# Shaping a nanobody against the ATP-cone domain of NrdR

An aspartate sits in the middle of this site, on a helix where charged side chains alternate with small hydrophobic patches. A second helix runs nearby. Both belong to the ATP-cone domain of the transcriptional repressor NrdR from *Desulfatibacillum aliphaticivorans*, and the binder is a nanobody of 116 residues.

Target sequence: LVIIKKDGRREVFNGEKVRAGMLRACEKRNISVHVIDEFIEQLERDLRETGEKEVPSHQVGEAIMNKLHELDDVAYVRFASVYREFKHVND

Starting nanobody: EVQLVESGGGLVQAGGSLGLSCSASGLRVSAYRMGWYRQAPGKQREFVARIGIFGTTNYADTVKGRFTISRDNAKNTVYLQMNSLKPEDTAVYYCSSEISRTNTYWGQGTLVTVSS

Folding the sequences together gives this model.
Amino acid sequence: LVIIKKDGRREVFNGEKVRAGMLRACEKRNISVHVIDEFIEQLERDLRETGEKEVPSHQVGEAIMNKLHELDDVAYVRFASVYREFKHVND
Amino acid sequence: EVQLVESGGGLVQAGGSLGLSCSASGLRVSAYRMGWYRQAPGKQREFVARIGIFGTTNYADTVKGRFTISRDNAKNTVYLQMNSLKPEDTAVYYCSSEISRTNTYWGQGTLVTVSS
């Protein structure tokens, strides 16, 4: 499964990288690791079900943001702030 | 808690169109796999359409090209637009939200009757 970056670069989808970022955002919050692991599994399932081998990276980022927003406002802001600060890749 | 409420069902003639809505409360529709299933009398519930957590759609072969699932995050609502309806589309239509791999929430259903 391949992620297409905004600049056209291709990167293999890395569930562990997503997991690490989400865990960092949820640090010291009352959010079970199992909830994050289940989301990663769901995300991978949905990506495979598209039938496409390549997915735009912004769609993956939006899914993560939507999930964090559902789980915890503080975790959401932490993730969004770091993400925006680095690149302003939202578009 | 979580509540899914379908609306828009009714009686329509074959060849007609009908739009269904699923209003959600207690969850954000953008964060879950959302879907539509249907159950005709005496038959098992069957998959109709799904919209995934990053927005991709999937359809049963029997409705592909005629039905469209969509999501409006601001209204927290999922839609099913049904065109070119056939009598075999007659069923109770259920909105679904996959909360986890083993836990799916269902609405109460809305009846769609397609007459010939």
């Amino acid at each position: 499964l391949v992620i297409i970056k905004k600049d056209g670069r291709r990167e293999v989808f890395n569930g562990e990288k997503v997991r690490a970022g989400m865990l960092r955002a949820c640090e010291k919050r009352n959010i079970s690791v199992h909830v994050i692991d289940e989301f990663i599994e769901q995300l991978e399932r949905d990506l495979r079900e598209t039938g496409e081998k390549e997915v735009p990276s912004h769609q993956v980022g939006e899914a993560i943001m939507n999930k964090l927003h559902e789980l915890d406002d503080v975790a959401y802001v932490r993730f969004a702030s770091v993400y925006r600060e680095f690149k302003h890749v939202n578009d | 808690e979580v509540q899914l409420v379908e609306s828009g069902g009714g009686l329509v003639q074959a060849g007609g169109s009908l739009g269904l809505s699923c209003s959600a409360s207690g969850l954000r529709v953008s964060a879950y796999r959302m879907g539509w299933y249907r159950q005709a009398p005496g038959k098992q519930r069957e998959f109709v359409a799904r919209i995934g957590i990053f927005g991709t759609t999937n359809y049963a072969d029997t409705v592909k090209g005629r039905f469209t699932i969509s999501r409006d995050n601001a209204k927290n609502t999922v839609y099913l637009q049904m065109n070119s309806l056939k009598p075999e589309d007659t069923a109770v239509y259920y909105c679904s939200s996959e909360i986890s791999r083993t836990n799916t929430y269902w609405g109460q259903g809305t009846l769609v009757t397609v007459s010939s």

Residues are numbered sequentially along each chain, with no antibody scheme. All structures and effects here come from computation, and none from experiment.

At the start, the nanobody's CDR2 lies against the target's central aspartate, D46, and its hydrophobic neighbours. CDR1 reaches target N66 through E70 on the second helix, while CDR3 pairs charges with target E41 and R45. Each round alters the parent sequence, meaning the best design so far. Substitutions always refer to the nanobody.

## CDR2 and the surface around D46

Round 1 makes G52F and T56S, and predicted binding is stronger. The glycine only grazed target D46, whereas the phenylalanine lies against D46, E49 and T50. Nanobody S56 touches T50 much as the threonine did. The ring probably helps by covering the carbon-rich parts of these polar side chains. Both substitutions enter the parent sequence.

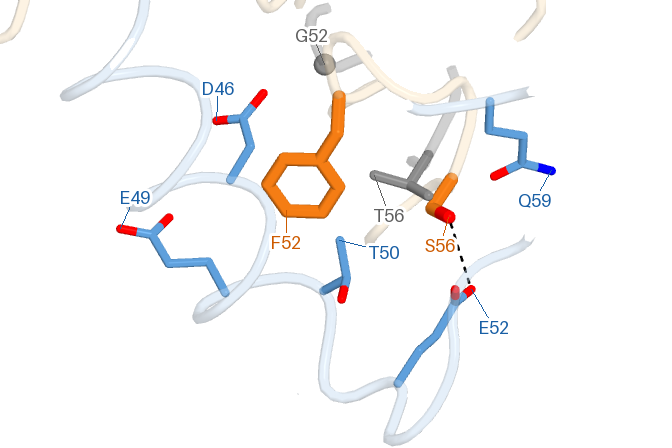
G52F and T56S near target D46, E49 and T50, with old side chains in gray, new ones in orange and target residues in blue. Dashes in these pictures mark polar contacts in a single prediction; the text follows the consensus of the predictions, so the two can differ.

Round 2 combines F52G with T57I, giving weaker predicted binding. Position 52 loses its packing on target D46, E49 and T50. Neither residue at 57 makes steady contact, so the missing ring is the likelier cause. The parent stays.

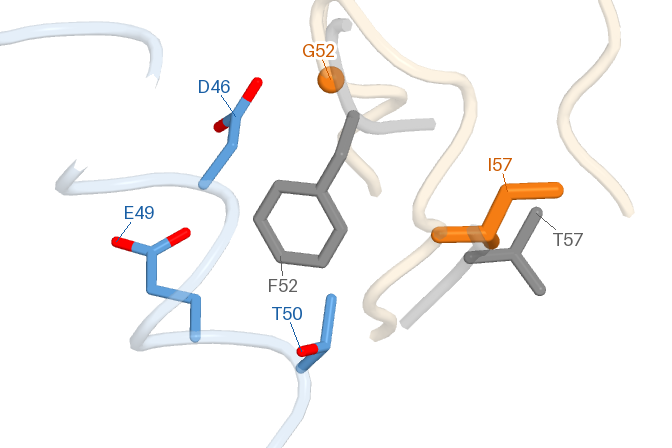
F52G and T57I, with target D46, E49 and T50.

With R33S and F54E in round 3, predicted binding is much weaker, and the model cannot place the nanobody reliably. In the parent, R33 forms salt bridges to target D46 and E49, and F54 rests on a patch that includes L47. Removing a positive charge and adding a negative one plausibly suits this acidic surface poorly.

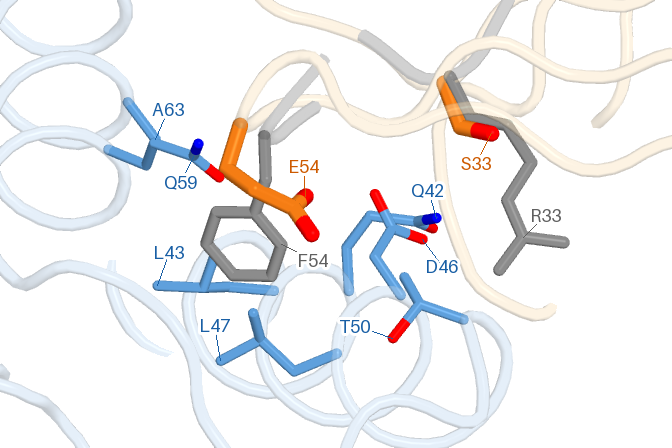
F54E and R33S, with target residues including D46, L47, T50 and Q59.

Round 4 tries S30D and F52Q. Predicted binding is again far weaker, with no dependable pose to inspect. Nanobody S30 had touched target N66, and F52 had covered D46, E49 and T50. Either the added acid or the lost ring could be responsible, and the parent keeps both residues.

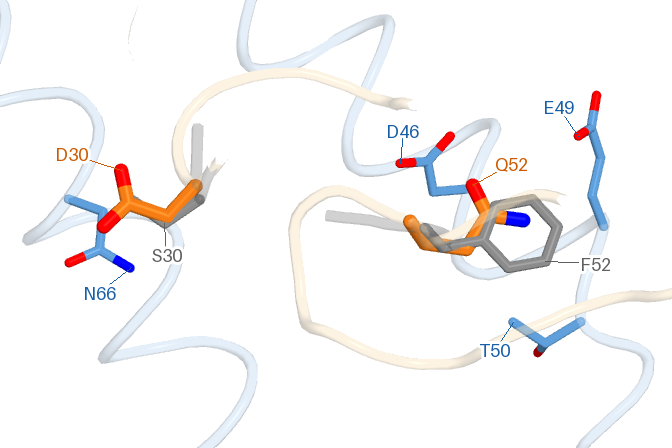
F52Q and S30D, with target D46, E49, T50 and N66.

## CDR1 at E70 and CDR2 at L47

L27N and Y32H, in round 5, make predicted binding stronger. Position 27 only brushes target E70 before and after. The histidine keeps the tyrosine's hydrogen bond and packing with E70 but gives up a hydrogen bond to target K67. These contacts do not explain the gain. Both substitutions carry forward.

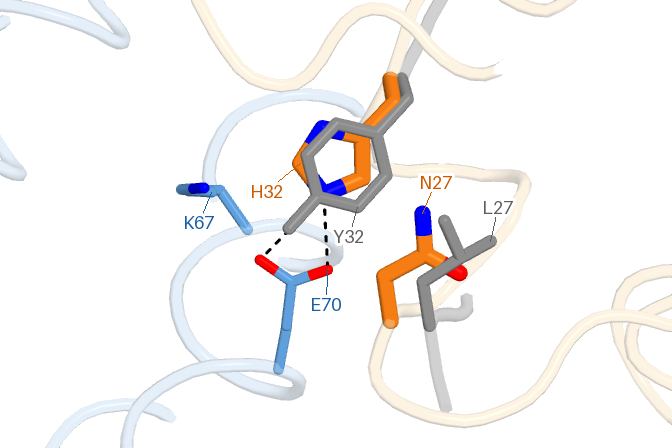
Y32H and L27N beside target K67 and E70.

Round 6 brings F54L and R101Y, and predicted binding is about the same. The leucine stays on target L47 and Q59, exchanging D46 for L43 and V55. In CDR3, the tyrosine touches target R45 but cannot keep the arginine's salt bridge to E41. Position 54 seems not to need a ring, although the two effects could be cancelling. The parent is unchanged.

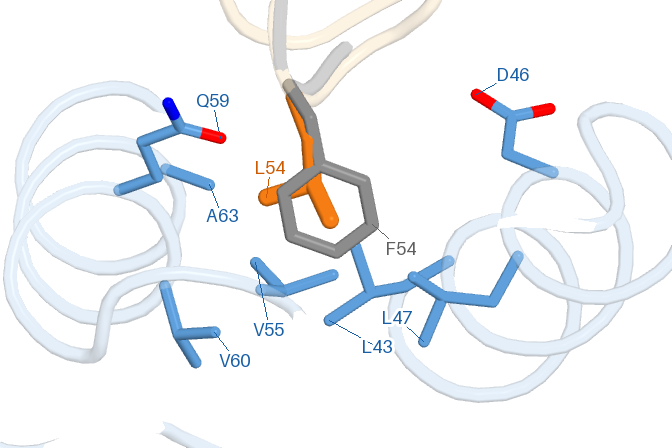
F54L among target L43, L47, V55 and Q59.

Round 7 pairs A31P with E98D, and predicted binding becomes much weaker. The proline touches target N66 and E70, where alanine touched K67 and E70, and nearby nanobody R28 and S30 lose packing. Aspartate, a carbon shorter than glutamate, no longer forms the salt bridge to target R45. Both a constrained CDR1 backbone and the lost charge pair are plausible causes.

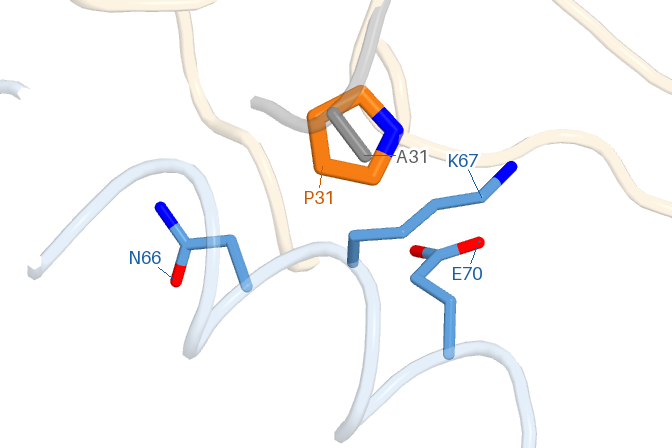
A31P beside target N66, K67 and E70.

Round 8 introduces F54V, T57I, N58T and I99R, with stronger predicted binding as the result. The valine retains only target L47 from the phenylalanine's contacts. Positions 57 and 58 still make no steady contact, while R99 comes just within reach of target E38, possibly adding a favorable charge. Nanobody R28 also regains a hydrogen bond to the backbone of target H69. No single substitution can take the credit, and all four join the parent.

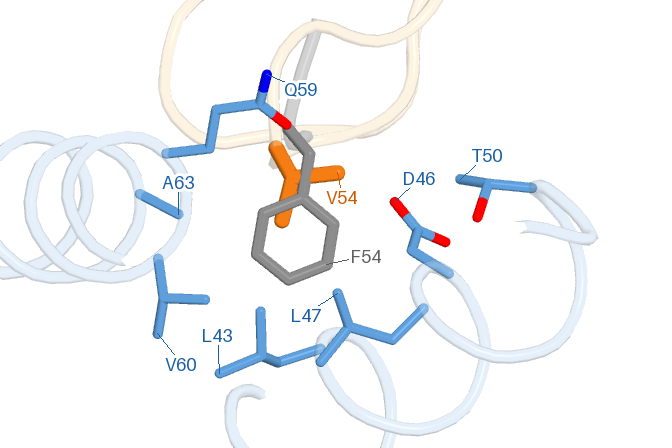
F54V with target residues including D46, L47 and Q59.

## Contacts along both helices

For R28N and R33M in round 9, predicted binding is far weaker. Asparagine at 28 keeps hold of target E70 but leaves H69, bonding instead to the backbone of N66. Methionine at 33 hardly reaches target D46 and cannot form the salt bridges to D46 and E49. Together with round 3, this suggests that the charge at 33 matters, though neither round tests it alone.

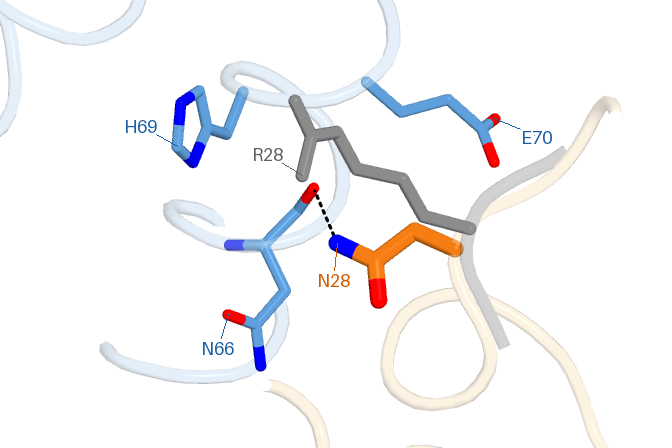
R28N near target N66, H69 and E70.

Round 10 tests F52L with R101Y, and predicted binding comes out weaker. Leucine covers target D46 and E49 but misses T50, which nanobody S56 also stops touching. The tyrosine trades a salt bridge with target E41 for packing on R45. Since R101Y was also in the neutral round 6, the reduced coverage at 52 is the stronger suspect.

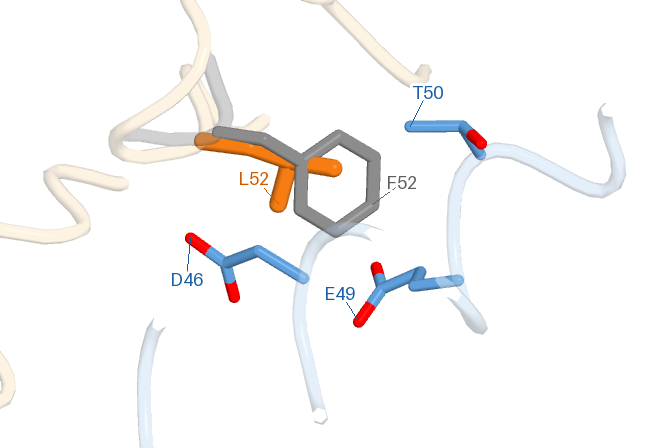
F52L against target D46, E49 and T50.

In round 11, I53T and S100F lead to weaker predicted binding. Threonine adds a hydrogen bond to target D46 but abandons the isoleucine's packing on F39, Q42 and L43. Phenylalanine at 100 touches target E41 instead of E38, and nanobody E98 loses its salt bridge to R45. The new hydrogen bond apparently cannot make up for these losses.

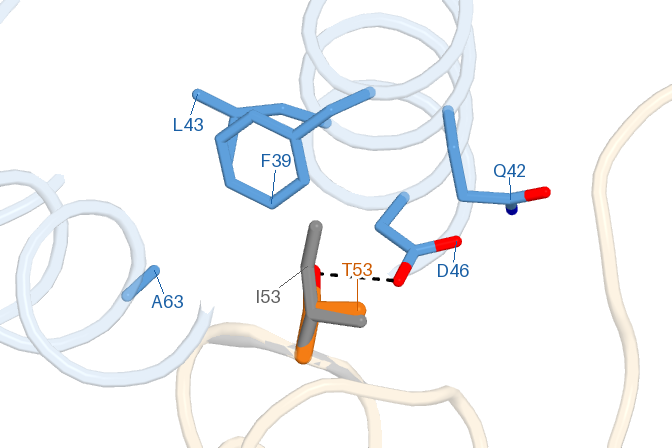
I53T near target F39, Q42, L43 and D46.

Round 12 restores two starting residues with N27L and F52G, and predicted binding is weaker. Position 27 remains at the fringe of target E70, while glycine once more leaves E49 and T50 without the ring's cover. The echo of round 2 supports keeping F52.

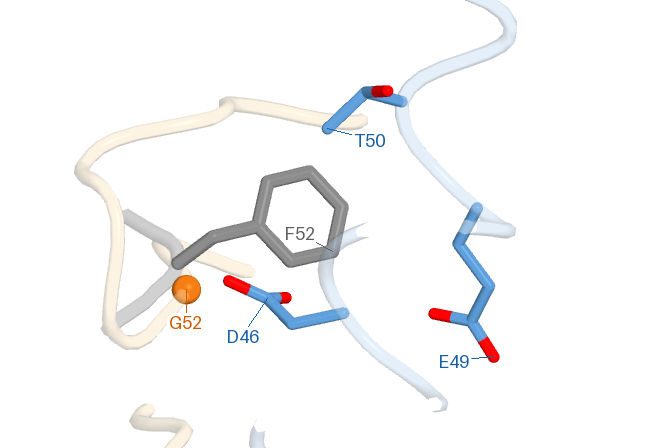
F52G beside target D46, E49 and T50.

N27A, R28A, F52S and S100T make up round 13, where predicted binding is weaker too. Alanine at 28 keeps its backbone hydrogen bond to target E70 but loses H69, and serine at 52 reaches only D46. Positions 27 and 100 keep their contacts, so the shortened side chains at 28 and 52 are the more likely causes.

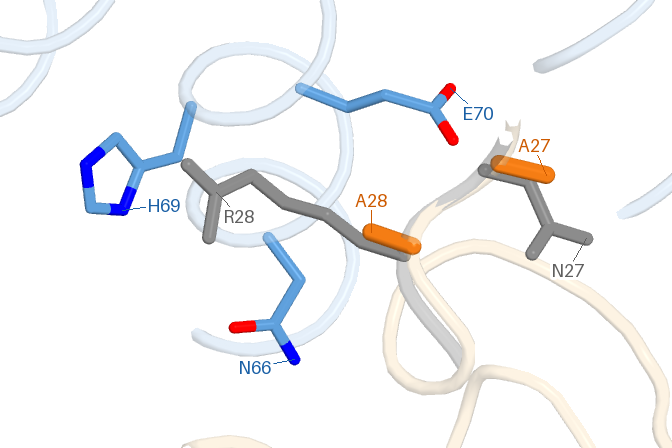
R28A and N27A near target N66, H69 and E70.

## CDR3 and the surface around Q42

Round 14 applies R28K, A31H, E98W and R99H, for much weaker predicted binding. Lysine preserves the charge at 28 but not the contact with target H69. Nanobody H31 gains a hydrogen bond to target E70 while H32 loses its own, perhaps through crowding. Tryptophan rests on target R45 without the salt bridge, and H99 only grazes Q42.

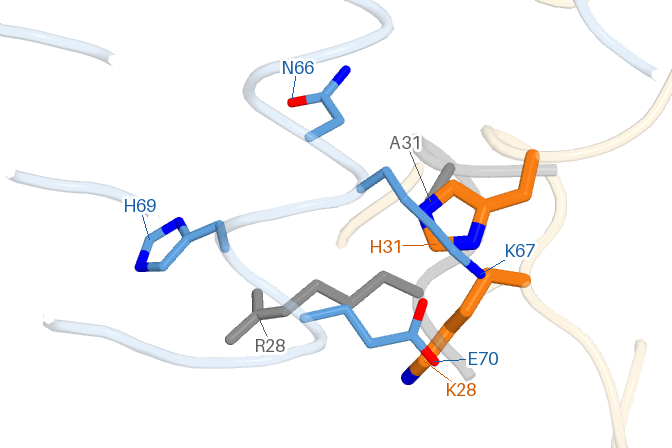
A31H and R28K with target N66, K67, H69 and E70.

After A31Q, E98W, R99Y and S100H in round 15, predicted binding is weaker. The glutamine hydrogen-bonds to target K67 and E70, W98 and Y99 pack on target Q42, and H100 bonds to E38, E41 and Q42. However, the salt bridge to target R45 is gone, and nanobody R28 loses H69 and its backbone bond to E70. The new contacts seem to be worth less than those they displace, and the parent stands.

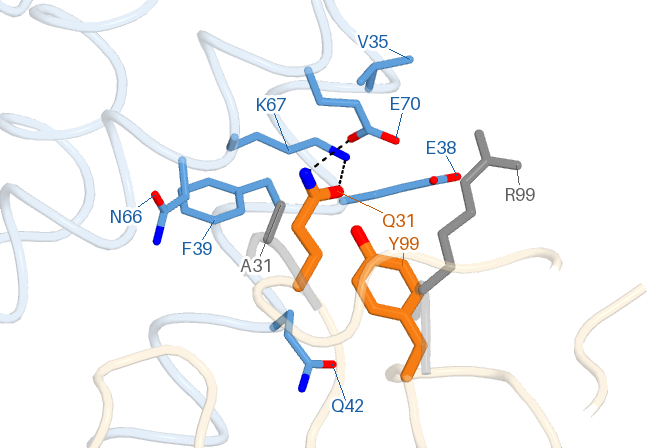
A31Q and R99Y with target residues including E38, Q42, K67 and E70.

Round 16 makes V29I and I53V, and predicted binding is stronger. Position 29 has no steady target contact in either form. Valine at 53 gives up target F39 and Q42 but keeps L43 and D46, including the backbone hydrogen bond to D46. Nanobody E98 now packs on Q42, while R101 loses its salt bridge to target E41. The contacts offer no clear reason for the gain. Both substitutions are kept.

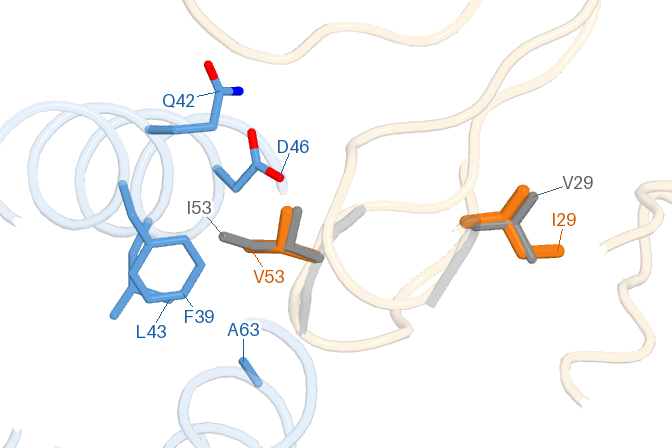
I53V and V29I, with target F39, Q42, L43 and D46.

## What this surface wants

The best design comes from round 16, with a confidently modelled interface and much stronger predicted binding than the start. It carries L27N, V29I, Y32H, G52F, I53V, F54V, T56S, T57I, N58T and I99R.

Final nanobody: EVQLVESGGGLVQAGGSLGLSCSASGNRISAHRMGWYRQAPGKQREFVARIFVVGSITYADTVKGRFTISRDNAKNTVYLQMNSLKPEDTAVYYCSSERSRTNTYWGQGTLVTVSS

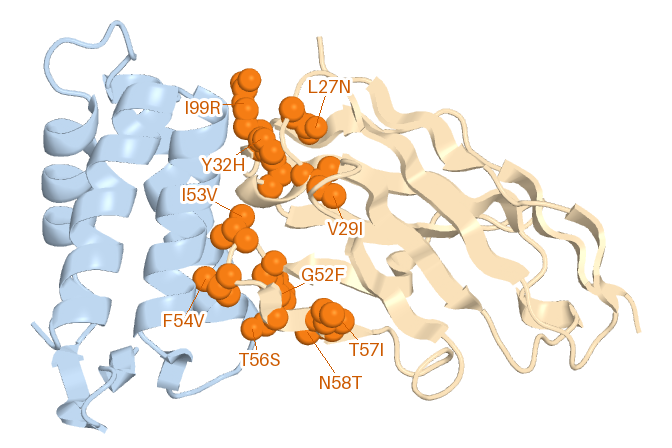
The final complex, with the target in pale blue, the nanobody in pale orange and side chains that differ from the start as orange spheres.

Because substitutions always came in groups, preferences at single positions are inferences. In CDR2, the predictions favor phenylalanine at 52, spanning target D46, E49 and T50. They also favor hydrophobic side chains at 53 and 54, facing target L43 and L47, where valine is large enough.

Around that core, the favored charges are nanobody R33 against target D46 and E49, and nanobody E98 against target R45. Nanobody R99 ends up paired with target E38, whereas the salt bridge from R101 to target E41 appears dispensable. On the second helix, the predictions favor arginine at 28 to reach target H69, a small alanine at 31, and a hydrogen-bonding residue at 32, here histidine, for target E70.

The changes to avoid, on these predictions, are smaller or polar residues at 52, polar ones at 53, acids at 30 or 54, proline or bulky residues at 31, and any loss of the charge pairs at 33 and 98. Extra hydrogen bonds are no guarantee of stronger predicted binding when they come at the expense of these anchors.